Editing a nanobody against a Spiroplasma PPC domain-containing protein

The target, a PPC domain-containing protein from Spiroplasma: MEIKERSNRILLIMNSGENIKAILNDVVFQYGIIEATIYGFGYCKEIEWGTLEKEDPIFYKKNFLKKTAIISSFNGSITDRNIHVHMSGIGTNNFIFSGHFISAISGENFSVTLDILKTE

The starting nanobody, numbered sequentially along its chain: QVQLVESGGGLVQPGGSLRLSCAASGSGSKLRFAGWYRQAPGEQRESVASMNKRGNTRYADSVKGRFTISRDNAKNTVALQMNSLKPEDTAVYYCHAFGRRNGVIQLYWGQGTQVTVSS

All structures and binding changes here are computed predictions, not experimental observations.

What does R32D do to the starting binder, whose CDR1 residue R32 hydrogen-bonds to target Q30?

Result: The edit is expected to help, and this design becomes the current lead. D32 hydrogen-bonds to target Y31, while binder Y37 gains a hydrogen bond to target D26 and binder K53 a backbone bond to target Q30. Some other bonds go, but the shorter side chain may let the binder settle better against this helix.

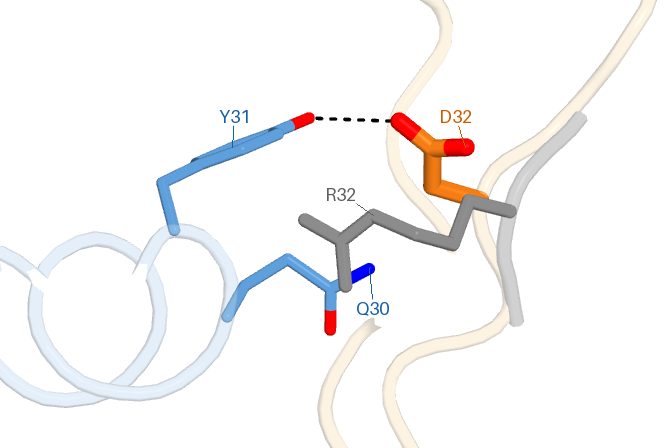
R32D beside target Q30 and Y31, with the old binder overlaid on the new pose, the old side chain gray, the new one orange and target residues blue. Here and below, any dashes link polar atoms that lie close in one sampled model; a bond that most other predictions lack is treated as absent in the text.

How does K53S+G55D fare in CDR2? K53 rests against target Q30 and Y31 and shares a backbone hydrogen bond with Q30; G55 has no lasting contact.

Result: The design ranks lower. S53 hydrogen-bonds to target Q30, and D55 finds no partner. The binder shifts, bringing its F33 onto the helix but separating its D32 and R100 from target Y31, which may be the cost.

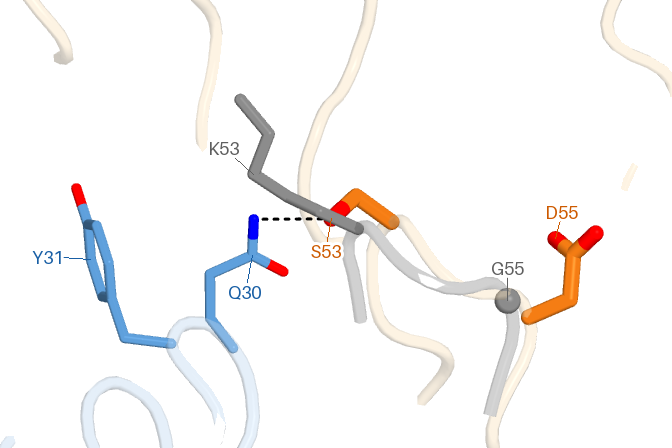
K53S+G55D with target Q30 and Y31.

What about K53S+V104R? Binder K53 has the same contacts, and V104 in CDR3 lies against target L11 and I13.

Result: The pair is predicted to impair binding. R104 forms a salt bridge with target E2 in place of those hydrophobic contacts, but the same shift and losses recur, casting suspicion on the shared K53S.

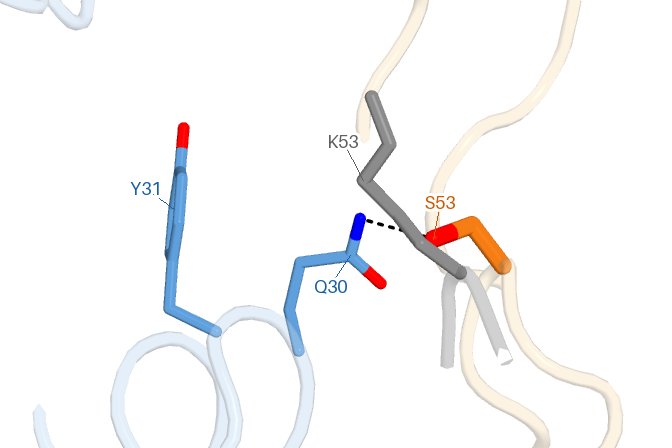
K53S near target Q30 and Y31.

And K30R+K53S, where binder K30 in CDR1 has no regular partner and K53 again sits by target Q30 and Y31?

Result: This is expected to hurt. R30 stays unengaged, the pose moves, and binder D32 again loses target Y31. Serine at 53 seems a poor fit for this lead.

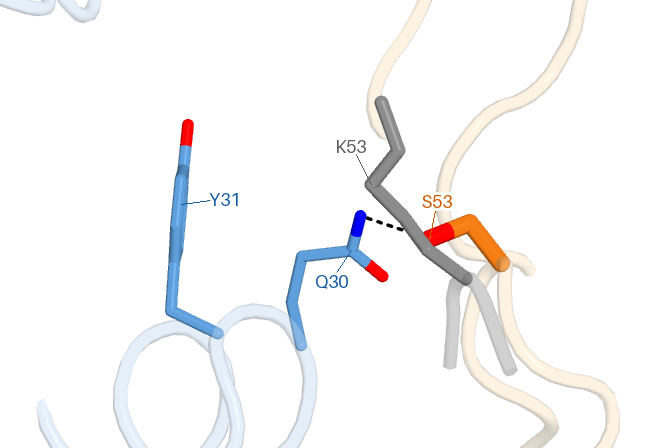
K53S alongside target Q30 and Y31.

What follows from R54K+T57M in CDR2, where R54 only grazes target E120 and T57 only grazes target F29?

Result: The ranking is essentially unchanged, so the current lead stays. K54 hydrogen-bonds to the backbone of target E120, while M57 remains marginal. A bond to the chain's last residue, which is probably mobile, may be worth little.

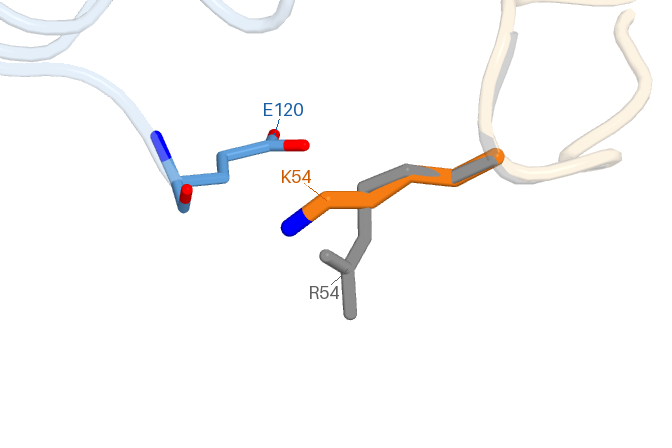
R54K with target E120.

What happens with L31M+G99V, in CDR1 and CDR3, when neither old residue keeps any contact with the target?

Result: The pair is predicted to improve binding and becomes the current lead. Neither new residue engages the target, but the binder repositions, laying its F33 against target D26, F29 and Q30 while its D32 loses target Y31. Similar movement accompanied the lower-ranked K53S designs, so contacts alone do not explain the gain. The edits may act through loop shape.

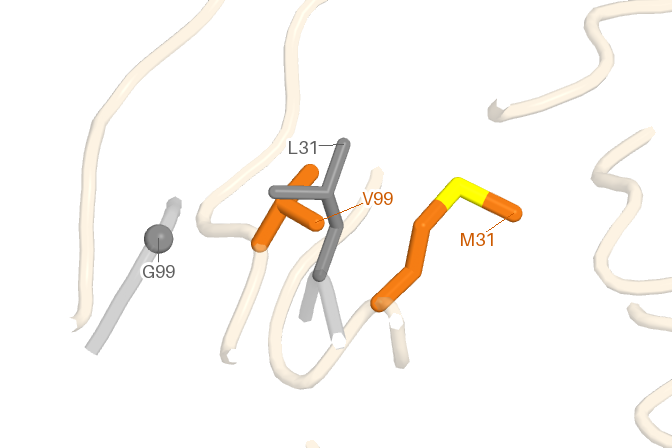
L31M+G99V, with the old binder overlaid on the new pose and no target residue near enough to draw.

How does F98W compare? F98 in CDR3 nestles among target I3, D26, V27 and Q30.

Result: It ranks lower. W98 keeps those neighbors and reaches target Y31, but binder H96 loses its hydrogen bond to target D26 and binder Q106 leaves target E2. The larger ring probably crowds the site.

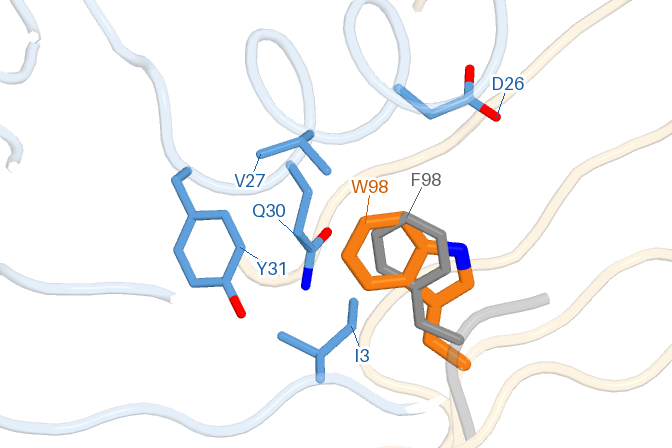
F98W among target I3, D26, V27, Q30 and Y31.

What is the effect of R54H+L107N? Binder R54 now has a salt bridge and hydrogen bond with target E120. L107 in CDR3 pairs backbones with target M1 and touches M1 and I23.

Result: Predicted binding is about the same, and the edits are not kept. H54 lets go of target E120. N107 preserves the backbone pairing and trades target I23 for hydrogen bonds to M1 and E18. Either both positions are tolerant or the effects cancel.

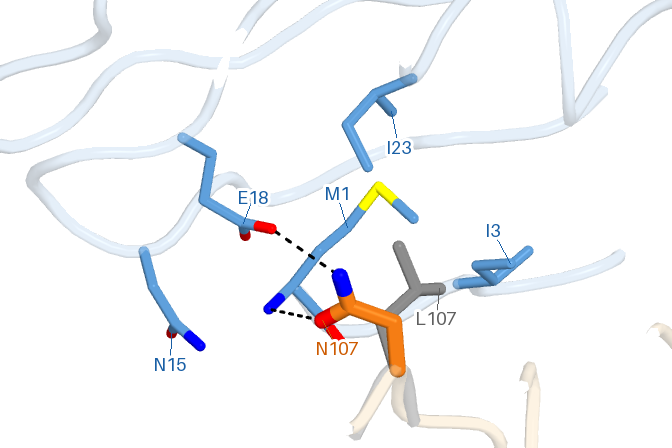
L107N with target M1, I3, N15, E18 and I23.

Where does D32P+R100G lead? Binder D32 now just brushes target Q30, and R100 in CDR3 forms a salt bridge with target E5.

Result: The pair is predicted to diminish binding sharply. Neither new residue holds the target, and binder F33, H96 and F98 lose contact with target D26. The missing salt bridge is a likely cause, though proline and glycine could also distort their loops.

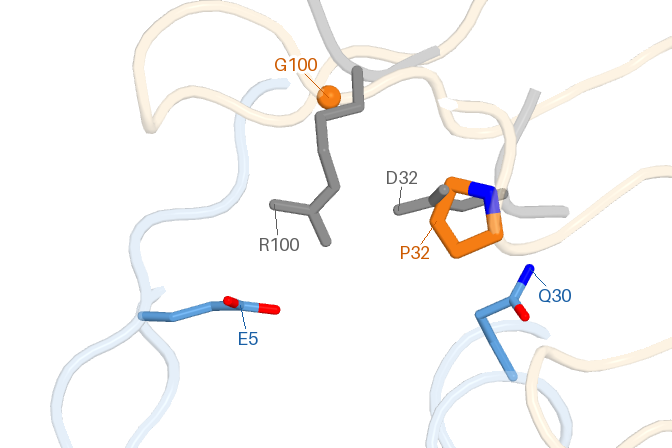
R100G+D32P with target E5 and Q30.

What about N52L+R100N? N52 in CDR2 hydrogen-bonds to the backbone of target F29 and touches F29 and Q30, while binder R100 pairs with target E5.

Result: The design ranks far lower, and no reliable binding arrangement emerges. Leucine's side chain cannot hydrogen-bond and asparagine has no charge, so two polar anchors are probably lost together.

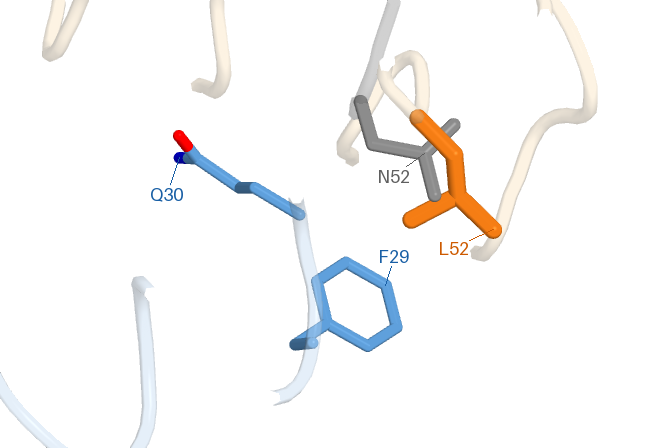
N52L with target F29 and Q30.

What does T57V do alone, given that binder T57 only skims target F29?

Result: The ranking hardly moves, and the current lead stands. V57 is just as peripheral, despite new contacts from binder D32 and S50. With methionine also tolerated earlier, this position seems to matter little.

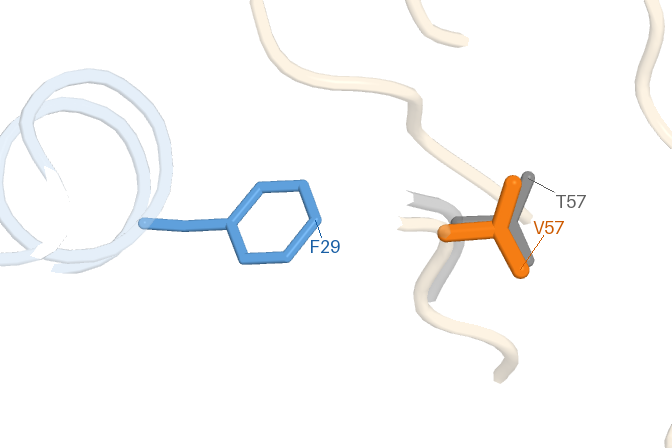
T57V near target F29.

How does R58K+I105L fare? R58 in CDR2 forms a salt bridge with target D26, hydrogen-bonds to the backbone of target N25 and leans on F29. I105 in CDR3 pairs backbones with target I3 and touches I3 and E5.

Result: These conservative edits are expected to hurt badly. K58 keeps only target F29, and L105 keeps I3 but loses E5. Lysine probably cannot reproduce the bonds of arginine's broad guanidinium group, although either edit could contribute.

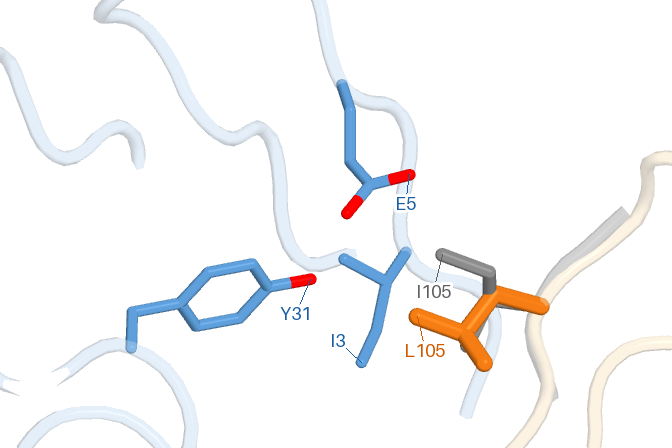
I105L with target I3, E5 and Y31.

What comes of D32Y+F98Y? Binder D32 lightly meets target Q30, and F98 sits among target I3, D26, V27 and Q30.

Result: Binding is predicted to be greatly impaired. Y32 hydrogen-bonds to target E5 and Y98 to target D26, but position 98 loses target V27, binder Y37 loses its bond to D26, and binder F33 leaves D26 and F29. The new bonds apparently do not repay the disturbed fit.

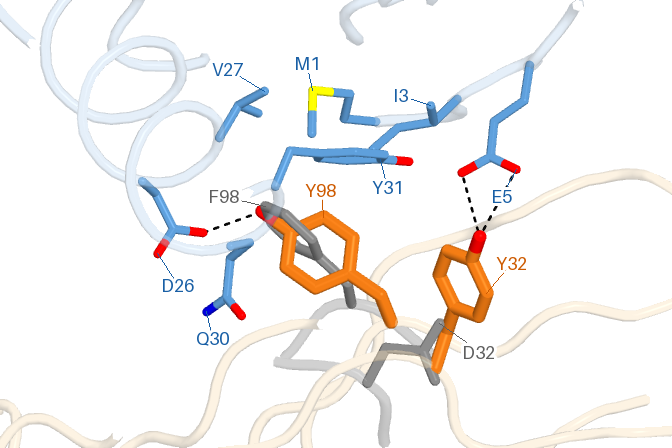
F98Y+D32Y with target M1, I3, E5, D26, V27, Q30 and Y31.

What about K53L+F98L? Binder K53 touches target Q30 and bonds to it through its backbone, while F98 occupies its usual site between target I3 and the helix.

Result: The design ranks much lower. L53 scarcely reaches target Q30, L98 loses target D26 and V27, and binder H96 no longer bonds to D26. Leucine may be too small for the site at 98, though the loss at 53 could matter too.

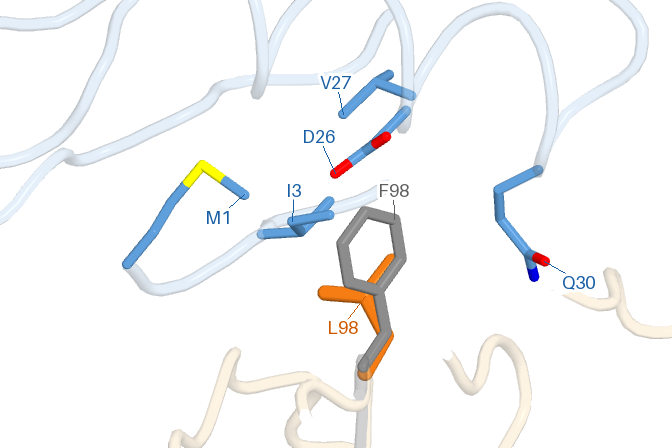
F98L with target M1, I3, D26, V27 and Q30.

How does K53S+V104R fare on the lead carrying L31M+G99V? Binder K53 contacts target Q30, and V104 now lies against target E2.

Result: This time the pair is predicted to boost binding, giving a new current lead. S53 adds a side-chain hydrogen bond to target Q30, R104 forms a salt bridge with target E2, and binder R54 bonds to the Q30 backbone. The pose has already shifted in this background, so the edits plausibly add bonds without the earlier losses. Their separate shares are unknown.

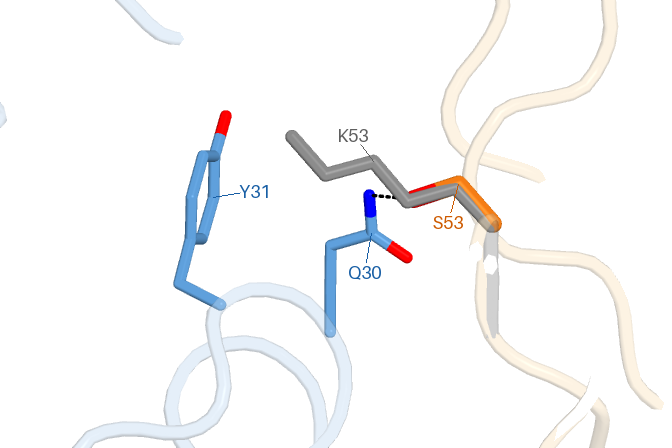
K53S with target Q30 and Y31.

What does S53L+F98L do? Binder S53 bonds to target Q30 through both backbone and side chain, and F98 touches target M1, I3, D26, V27 and Q30.

Result: It is expected to hurt. L53 retains only the backbone bond, binder R54 loses target Q30, and L98 reaches just target I3 and Q30. Both the hydroxyl and the ring's wide coverage are probably missed.

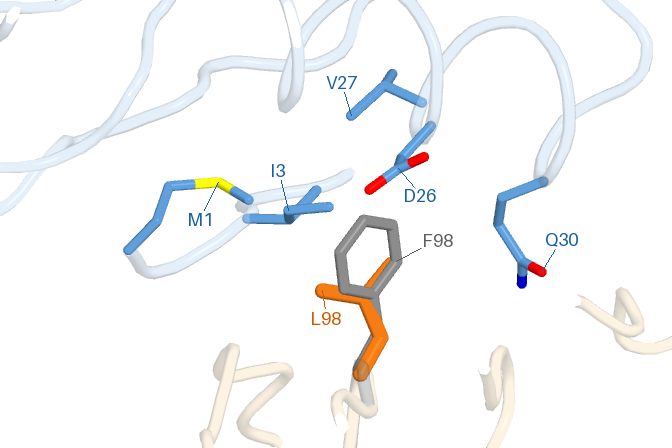
F98L beside target M1, I3, D26, V27 and Q30.

And N52I+F98L? Binder N52 bonds to the backbone of target F29 and touches Q30, while F98 spans the target's first residues and its helix.

Result: The design ranks far lower, with no dependable pose. Other F98L designs still held a pose, and the N52L design did not, which points to asparagine at 52 as an anchor, though it is never edited alone.

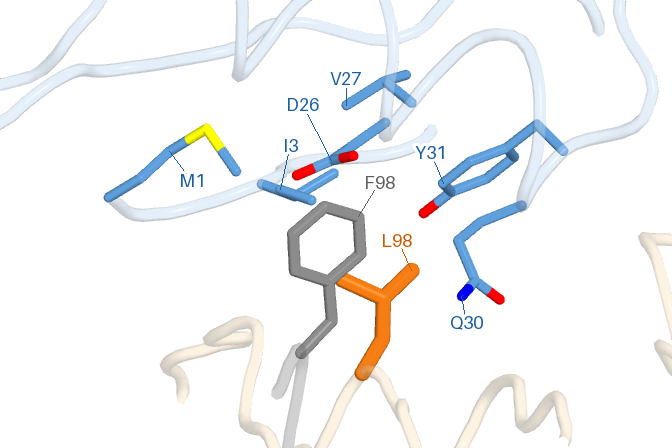
F98L with target M1, I3, D26, V27, Q30 and Y31.

What happens with S50W+S53A in CDR2, where S50 brushes target F29 and S53 hydrogen-bonds to target Q30?

Result: The pair is predicted to diminish binding severely. W50 presses against target F29, but A53 lacks the side-chain bond to Q30, and binder R54 and R58 lose their bonds to the backbones of target Q30 and N25. The bulky ring may displace CDR2, compounding the loss of the hydroxyl.

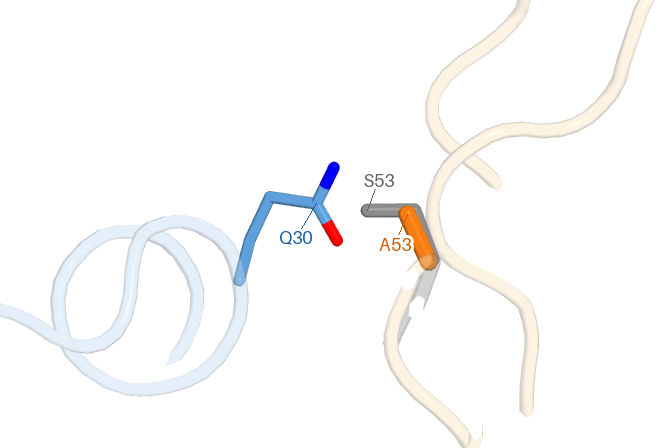
S53A with target Q30.

The best design overall carries L31M+R32D+K53S+G99V+V104R and ranks far above the start, with a confidently predicted interface.

Its sequence: QVQLVESGGGLVQPGGSLRLSCAASGSGSKMDFAGWYRQAPGEQRESVASMNSRGNTRYADSVKGRFTISRDNAKNTVALQMNSLKPEDTAVYYCHAFVRRNGRIQLYWGQGTQVTVSS

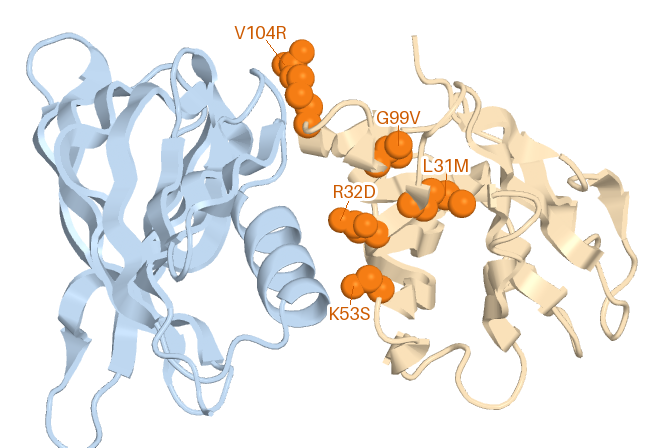
The final complex, with the target pale blue, the binder pale orange and side chains that differ from the start as orange spheres.

The predictions favor a binder that grips both the target's helix around D26, F29 and Q30 and its first residues, M1 to E5. On the helix, they favor phenylalanine at binder positions 33 and 98, with hydrogen bonds from binder Y37 to target D26, N52 to the F29 backbone and S53 to Q30, and arginine at 58 to engage target N25 and D26. Along the target's N-terminus, they favor backbone pairing through binder I105 and L107, with arginines at 100 and 104 facing target E5 and E2. The short, acidic D32 is preferred to the starting arginine. Binder M31 and V99 seem to help indirectly, and S53 with R104 is favored only once they are present. Binder positions 54, 57 and 107 appear more forgiving.

The predictions argue against resizing the ring at binder position 98 and, on evidence from paired edits, against hydrophobic residues at 52 or 53, bulk at 50, and giving up the arginines at 58 or 100.